# Shaping a minibinder against a DUF1819 protein

Our target is an inner membrane protein (DUF1819) from Desulfovibrionales: MVLRSAEFRQPEKYYSQHHLQGTSVPEPRFNGEIVAGSLMVNESRKIADLLLQGLDEKAFYAALLMDNVLQKRSPATTRRQSKLIRNRLLPLHEDFWIMIRDGSHEQAVQTLLAAAIMHSRILGDFIRNVVNLQLKTFQSQVTYREWDAYFEECKQIDPTVVEWSDSTIKKIRQVVFRILAEAKIIDSTRNLKIIHFSLLPEVKNLLDNDALRYTRECLEAIQ

We start from this 63-residue minibinder: DDDDDDDDLFSDDSPDNAIADARFRAVMREFADFAERNGGATEDDLIDYMMLWFDMDDDDFRR

The predicted pose of the binder on its target:
């Protein structure tokens, strides 16, 4: 399965549910599904394993729900997290799933970061444009000031973003900064200090694919 | 200052969880009733009931 490149940007004003006279409705540039979770490494390893088993969608979610009953976790949490993780991973080649399931913690983290960037352009653009600029101008931090300015630009690029509630926007910001900390792009969500990021060779090899150009550019920008 | 530590971003205690989890329990009771009426049930029957809940619209959990 080949992932779409960010080079094919479309008008952001339309929803898929609108009727157009003989034309398809353009997809928004930004989706807010990232609000449902960070990298979720342990959950993602389990889901990668289920994907490698080749289960159809029904069997896939049934397996997670049955396991969740045994673990006494909320089914609602399982539903929300599994949908996001599956949406991040399903478009990717199975070599990604193998790396997530079997790799070291650092390998899994970086592979999931790439999957999250591929799925959510609000994360990828923040890394490529904002974190990168802070690095290139020798700033020690990336803070909520930079996020707020960035988010105002997102509203101009994709008008559907203005419909997001303030609580959704705040949570997306929190999730983005948590992902940056989990991936060791910043030291913590308390200090927000940018630290040296270096792609592991095995992850860099996974990203050597034309379909992953956007994701590769985002991660290479901050090396 | 940054007053969120991100430790509880995805807590099981979310208010949305309460309604959705109550609906899950209700669907599981319907499955148990089905199994009793039919003198048993298969794993496929259980999966079908679980997917009825899983496929509900998010709006169904807010009402």

The site offers a nonpolar patch around target Y61, L65 and M66, a largely polar and basic stretch from R73 to K83, and a surface around K171, V175 and R178. Every structure and binding effect here is predicted by computer; none is measured at the bench. All mutations are in the binder, and each mutant is built on and compared with the best design so far, the incumbent.

## The three helices

We begin with D21I+W53S, which ranks far lower than the starting design. Binder D21 hydrogen-bonds to target S74 and the backbone of A76, while binder W53 lies against target L65, P75, A76 and R79. The mutant cannot be placed reliably on the target. Losing either the polar anchor or the large ring could be responsible.

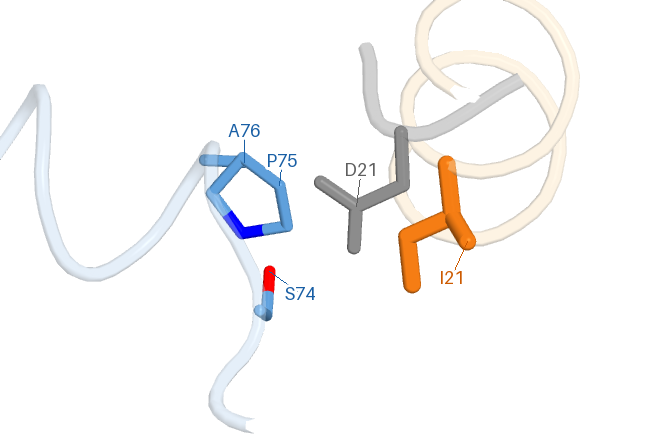
D21I, overlaid on the earlier pose beside target S74, P75 and A76, with the old side chain gray, the new one orange and target residues blue. These views use one predicted model apiece and draw its polar contacts as dashes; only those that persist from model to model count as bonds in the text.

With D6Q, predicted binding is essentially unchanged. In helix 1, the glutamine gives up a hydrogen bond to target T189 and makes one to the backbone of Q174. It looks like an even trade, and we keep the starting design.

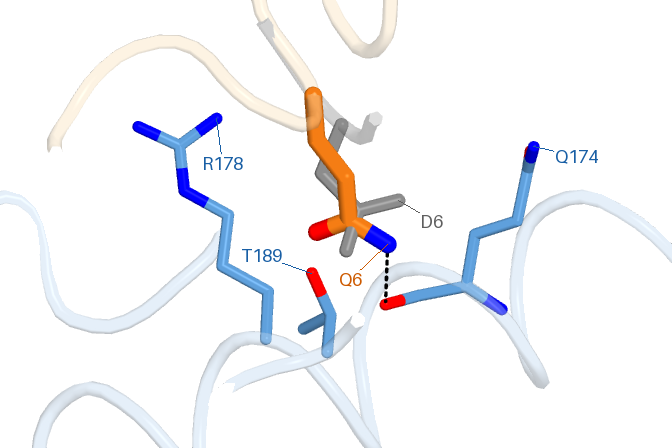
D6Q beside target Q174, R178 and T189.

Next comes F24Y, and the modelled interface improves. In helix 2, the phenylalanine touches target V69 and P75; the tyrosine touches only P75. The binder also shifts, so that its D12 gains contacts with target K72 and R73 while some contacts with K171 and R178 go. The benefit may lie in that repositioning, since the new hydroxyl has no evident partner. This mutant becomes the incumbent.

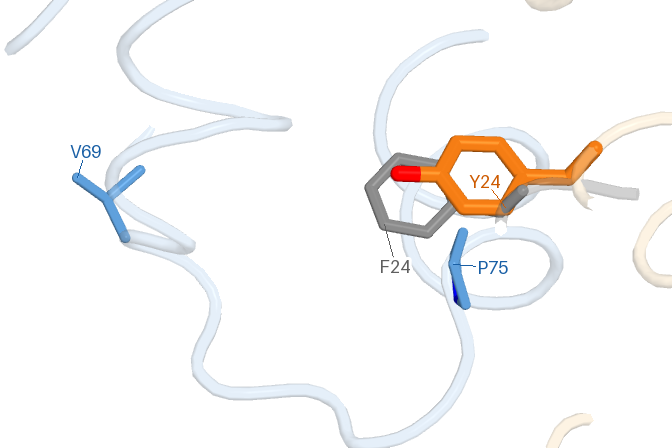
F24Y beside target V69 and P75.

## Helix 3 and the loops

F54Y+F61W is more likely to bind, by the model, and we carry both mutations forward. Binder Y54 preserves the ring's contacts with target Y61, L65, R79 and K83, adding hydrogen bonds to S82 and the backbone of K83. In the binder's tail, F61 touches only target G32, whereas W61 spreads across N31, G32, E33, W164 and T168. Both changes look useful, and we cannot divide the credit.

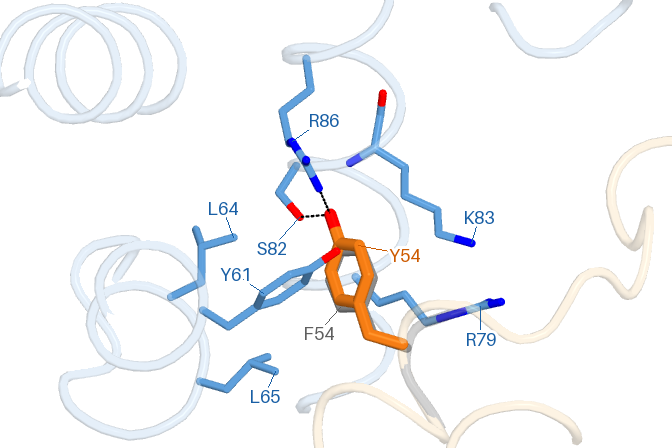
F54Y among target Y61, L65, R79, S82 and K83.

For F10L+W53R, predicted binding is sharply reduced. In the incumbent, binder F10 rests on target G37, S38, V175 and R178, and binder W53 on target P75, A76 and R79. The mutant has no dependable bound arrangement to inspect. Removing two aromatic side chains may cost too much packing, and the new arginine could repel target R79.

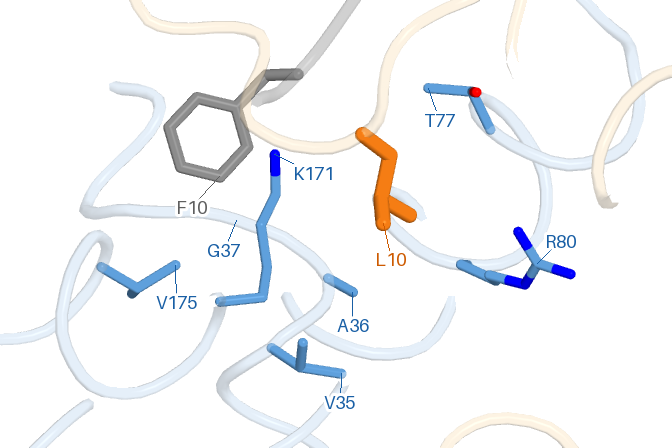
F10L near target V35, A36, G37, K171 and V175.

E43M+R63Q is far inferior by the score. Binder E43 touches target M66, but methionine finds no lasting partner. Binder Q63 keeps the backbone hydrogen bond to target S165. Elsewhere, binder D12 and D21 lose hydrogen bonds to target R73 and S74, respectively. Those losses may matter, but we cannot pin them on either mutation.

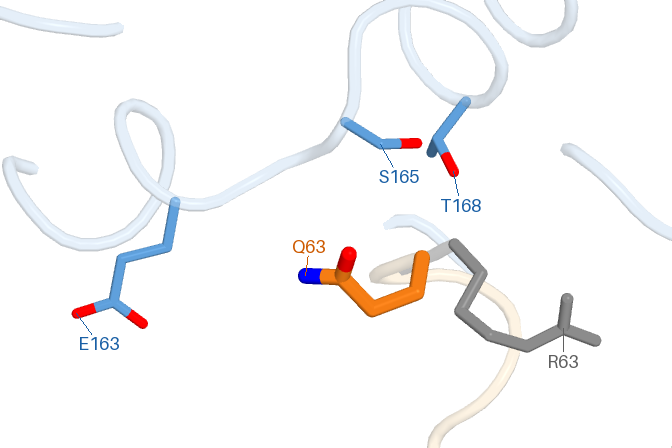
R63Q near target E163, S165 and T168.

Now take Y54D: the modelled interface deteriorates badly. Aspartate forms a salt bridge with target R79, but the packing against Y61, L65 and K83 disappears, as does the hydrogen bond to S82, and the binder moves. Even among basic neighbors, a complementary charge seems a poor substitute for this ring.

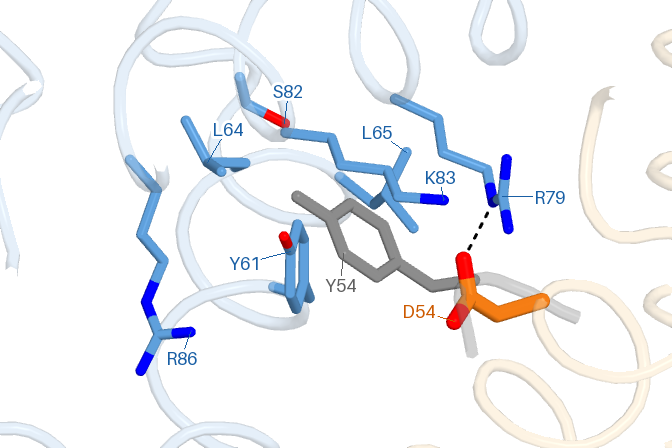
Y54D among target Y61, L65, R79, S82 and K83.

L9M+F10W ranks about level with the incumbent, which stays. Methionine extends the leucine's contact with target K171 to V35 and Q174. Tryptophan still lies against target G37, V175 and R178, and hydrogen-bonds to the backbone of V35. A larger aromatic apparently fits, though the added contacts bring no clear advantage.

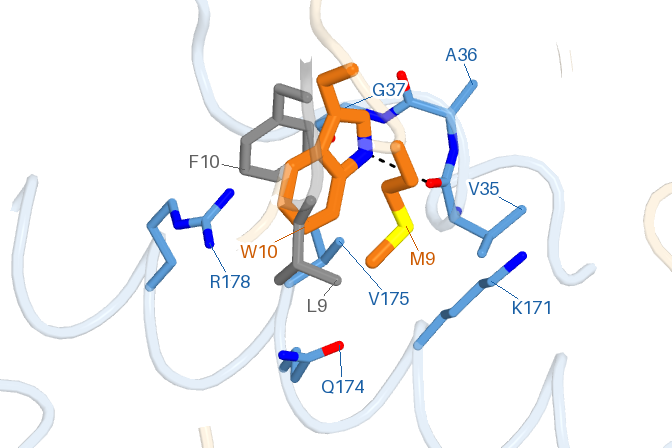
L9M+F10W beside target V35, G37, K171, Q174, V175 and R178.

D1S+M56A leaves predicted binding about where it is, so neither mutation is kept. Serine loses the aspartate's salt bridge to target R190, seemingly at little cost. Binder position 56 hydrogen-bonds to target R79 through its backbone, which alanine can do just as methionine does.

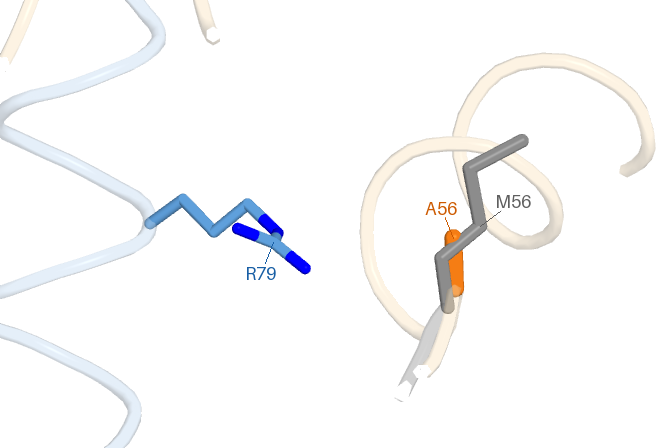
M56A beside target R79.

By the model, E43R+I47V is about as likely to bind as the incumbent. Arginine keeps the contact with target M66 and adds a salt bridge to D67. Valine, shorter than isoleucine, retains target K58 and A62 but no longer reaches M66. The effects may cancel, or both may be small; the incumbent stands.

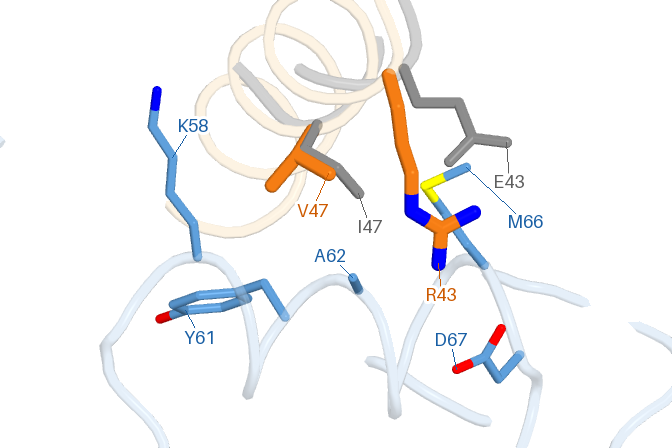
E43R+I47V beside target K58, Y61, A62, M66 and D67.

## The polar contacts and the tail

D12Y+D58W ranks much lower. Binder D12 makes a salt bridge with target R73 and hydrogen-bonds to T77 and the backbones of R73 and S74. Binder D58 pairs with target R79. In the shifted complex, the tyrosine only grazes target T77, and the tryptophan only grazes R79. Small acidic groups probably suit these basic surroundings better than bulky rings do.

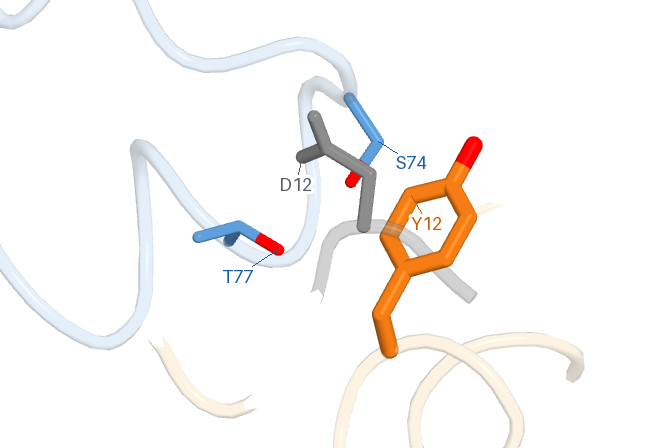
D12Y near target S74 and T77, with the old binder overlaid on the new pose.

With R62T, predicted binding is greatly reduced. Threonine keeps the backbone-to-backbone hydrogen bond with target S165 and touches W164, but the other backbone bonds to S165 and T168 go. Binder E43 and W53 also lose touch with target M66 and A76, respectively. These modest changes do not clearly explain so large a drop.

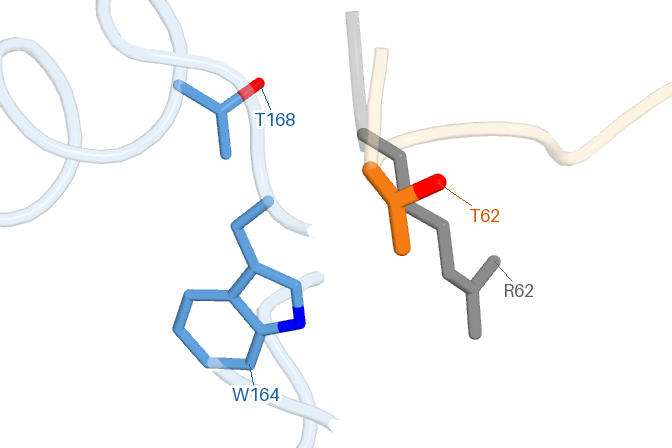
R62T beside target W164 and T168.

N17W+R62T is roughly equal to the incumbent by the score, and is not adopted. Tryptophan keeps the asparagine's contacts with target A76 and T77, loses the hydrogen bond to R80 and leans on S74. Since R62T alone fares so poorly, N17W appears to compensate. Notice that binder T62 now makes no hydrogen bonds to the target, so losing those bonds cannot be the whole story in the previous mutant.

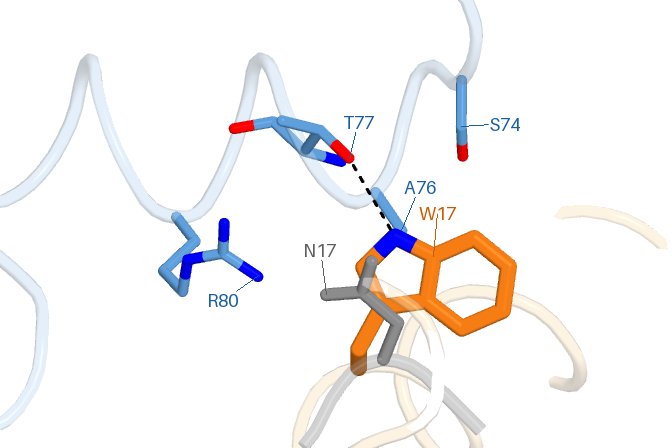
N17W among target S74, A76, T77 and R80.

## The nonpolar patch and the loop before helix 2

S14N+I47L ranks higher and becomes the incumbent. Binder S14 scarcely reaches target R80, whereas asparagine settles against it. Leucine keeps the isoleucine's contacts with target K58, A62 and M66 and adds Y61, suggesting that its branching fits the patch better. Binder N17 also gains a hydrogen bond to target S74. Either mutation, or both, may supply the benefit.

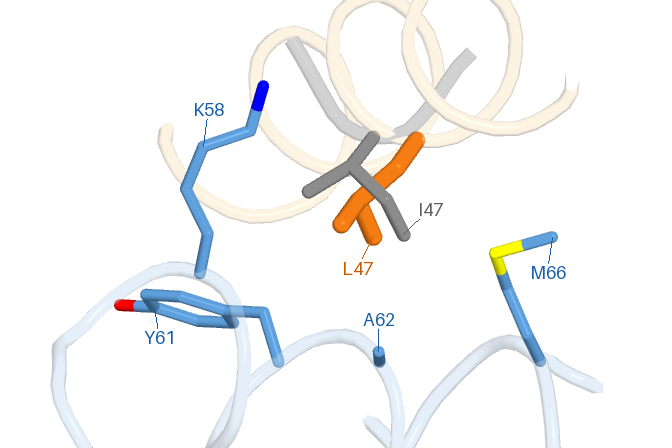
I47L against target K58, Y61, A62 and M66.

M51Y makes the design much less likely to bind, by the model. Methionine lies along target E57, K58 and Y61, while tyrosine touches only Y61. A flexible chain probably follows this surface in a way that a rigid ring cannot.

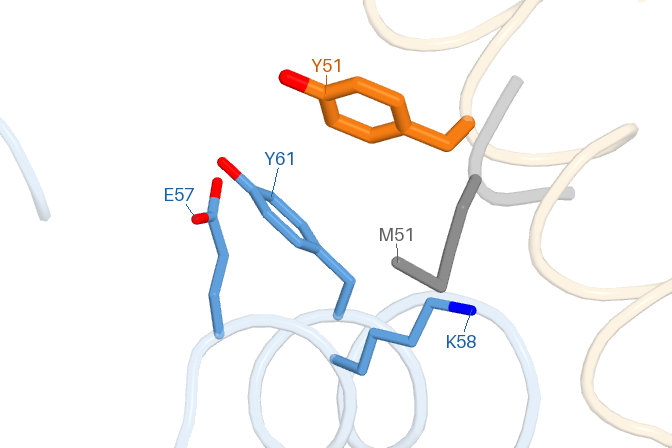
M51Y beside target E57, K58 and Y61.

With D12G+R62Q, the modelled interface deteriorates markedly. Glycine loses the aspartate's whole network with target K72, R73, S74 and T77, and the binder shifts. Glutamine retains backbone hydrogen bonds to target S165 and T168 but loses contact with W164. The missing aspartate is a plausible cause, although binder position 62 has also proved sensitive.

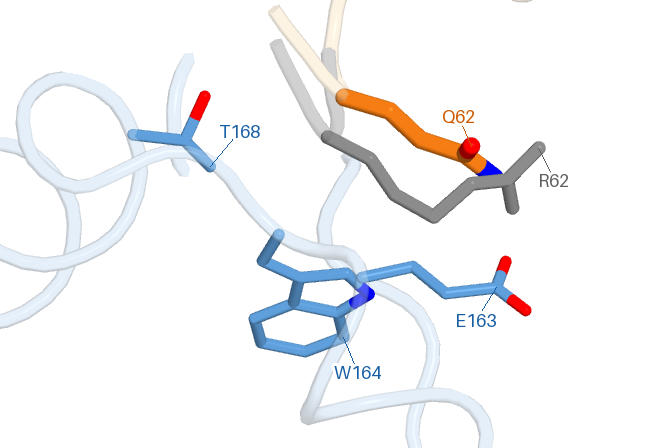
R62Q near target E163, W164 and T168.

## The whole interface

The best design overall is F24Y+F54Y+F61W+S14N+I47L, which ranks far higher than the start and has a confidently predicted interface.

Its sequence is: DDDDDDDDLFSDDNPDNAIADARYRAVMREFADFAERNGGATEDDLLDYMMLWYDMDDDDWRR

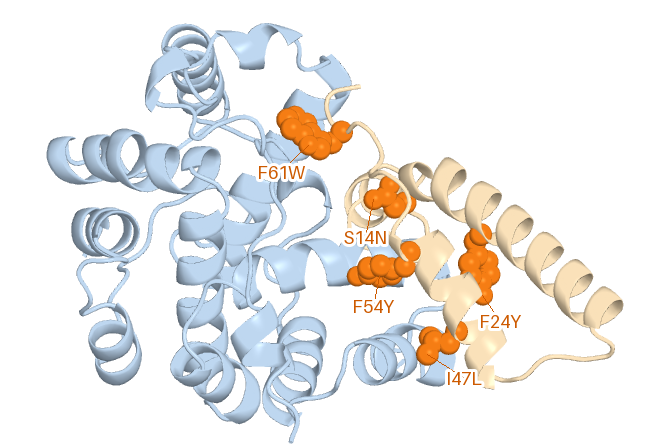
The final complex, with the target pale blue, the binder pale orange and the side chains that differ from the start as orange spheres.

So what does this target want? Against its patch around Y61, the predictions favor a binder helix with leucine at 47, flexible methionine at 51 and an aromatic at 54, where tyrosine can also reach target S82. They favor tyrosine at binder position 24 and broad aromatic contacts from binder F10, W53 and W61, although the evidence for those three, as for L47, comes from paired mutations.

Along the target's basic stretch, the predictions favor small polar partners: binder D12 for target R73 and T77, binder D21 for target S74, binder D58 for target R79, and perhaps binder N14 for target R80. These preferences also rest on paired mutations. Arginine is the safest choice seen at binder position 62.

The predictions argue against stripping away the binder's aromatic anchors, putting tyrosine at 51, or replacing D12, D21 and D58 with bulky residues or glycine. They favor preserving both the packing and the polar network, since an extra contact or salt bridge does not by itself improve predicted binding.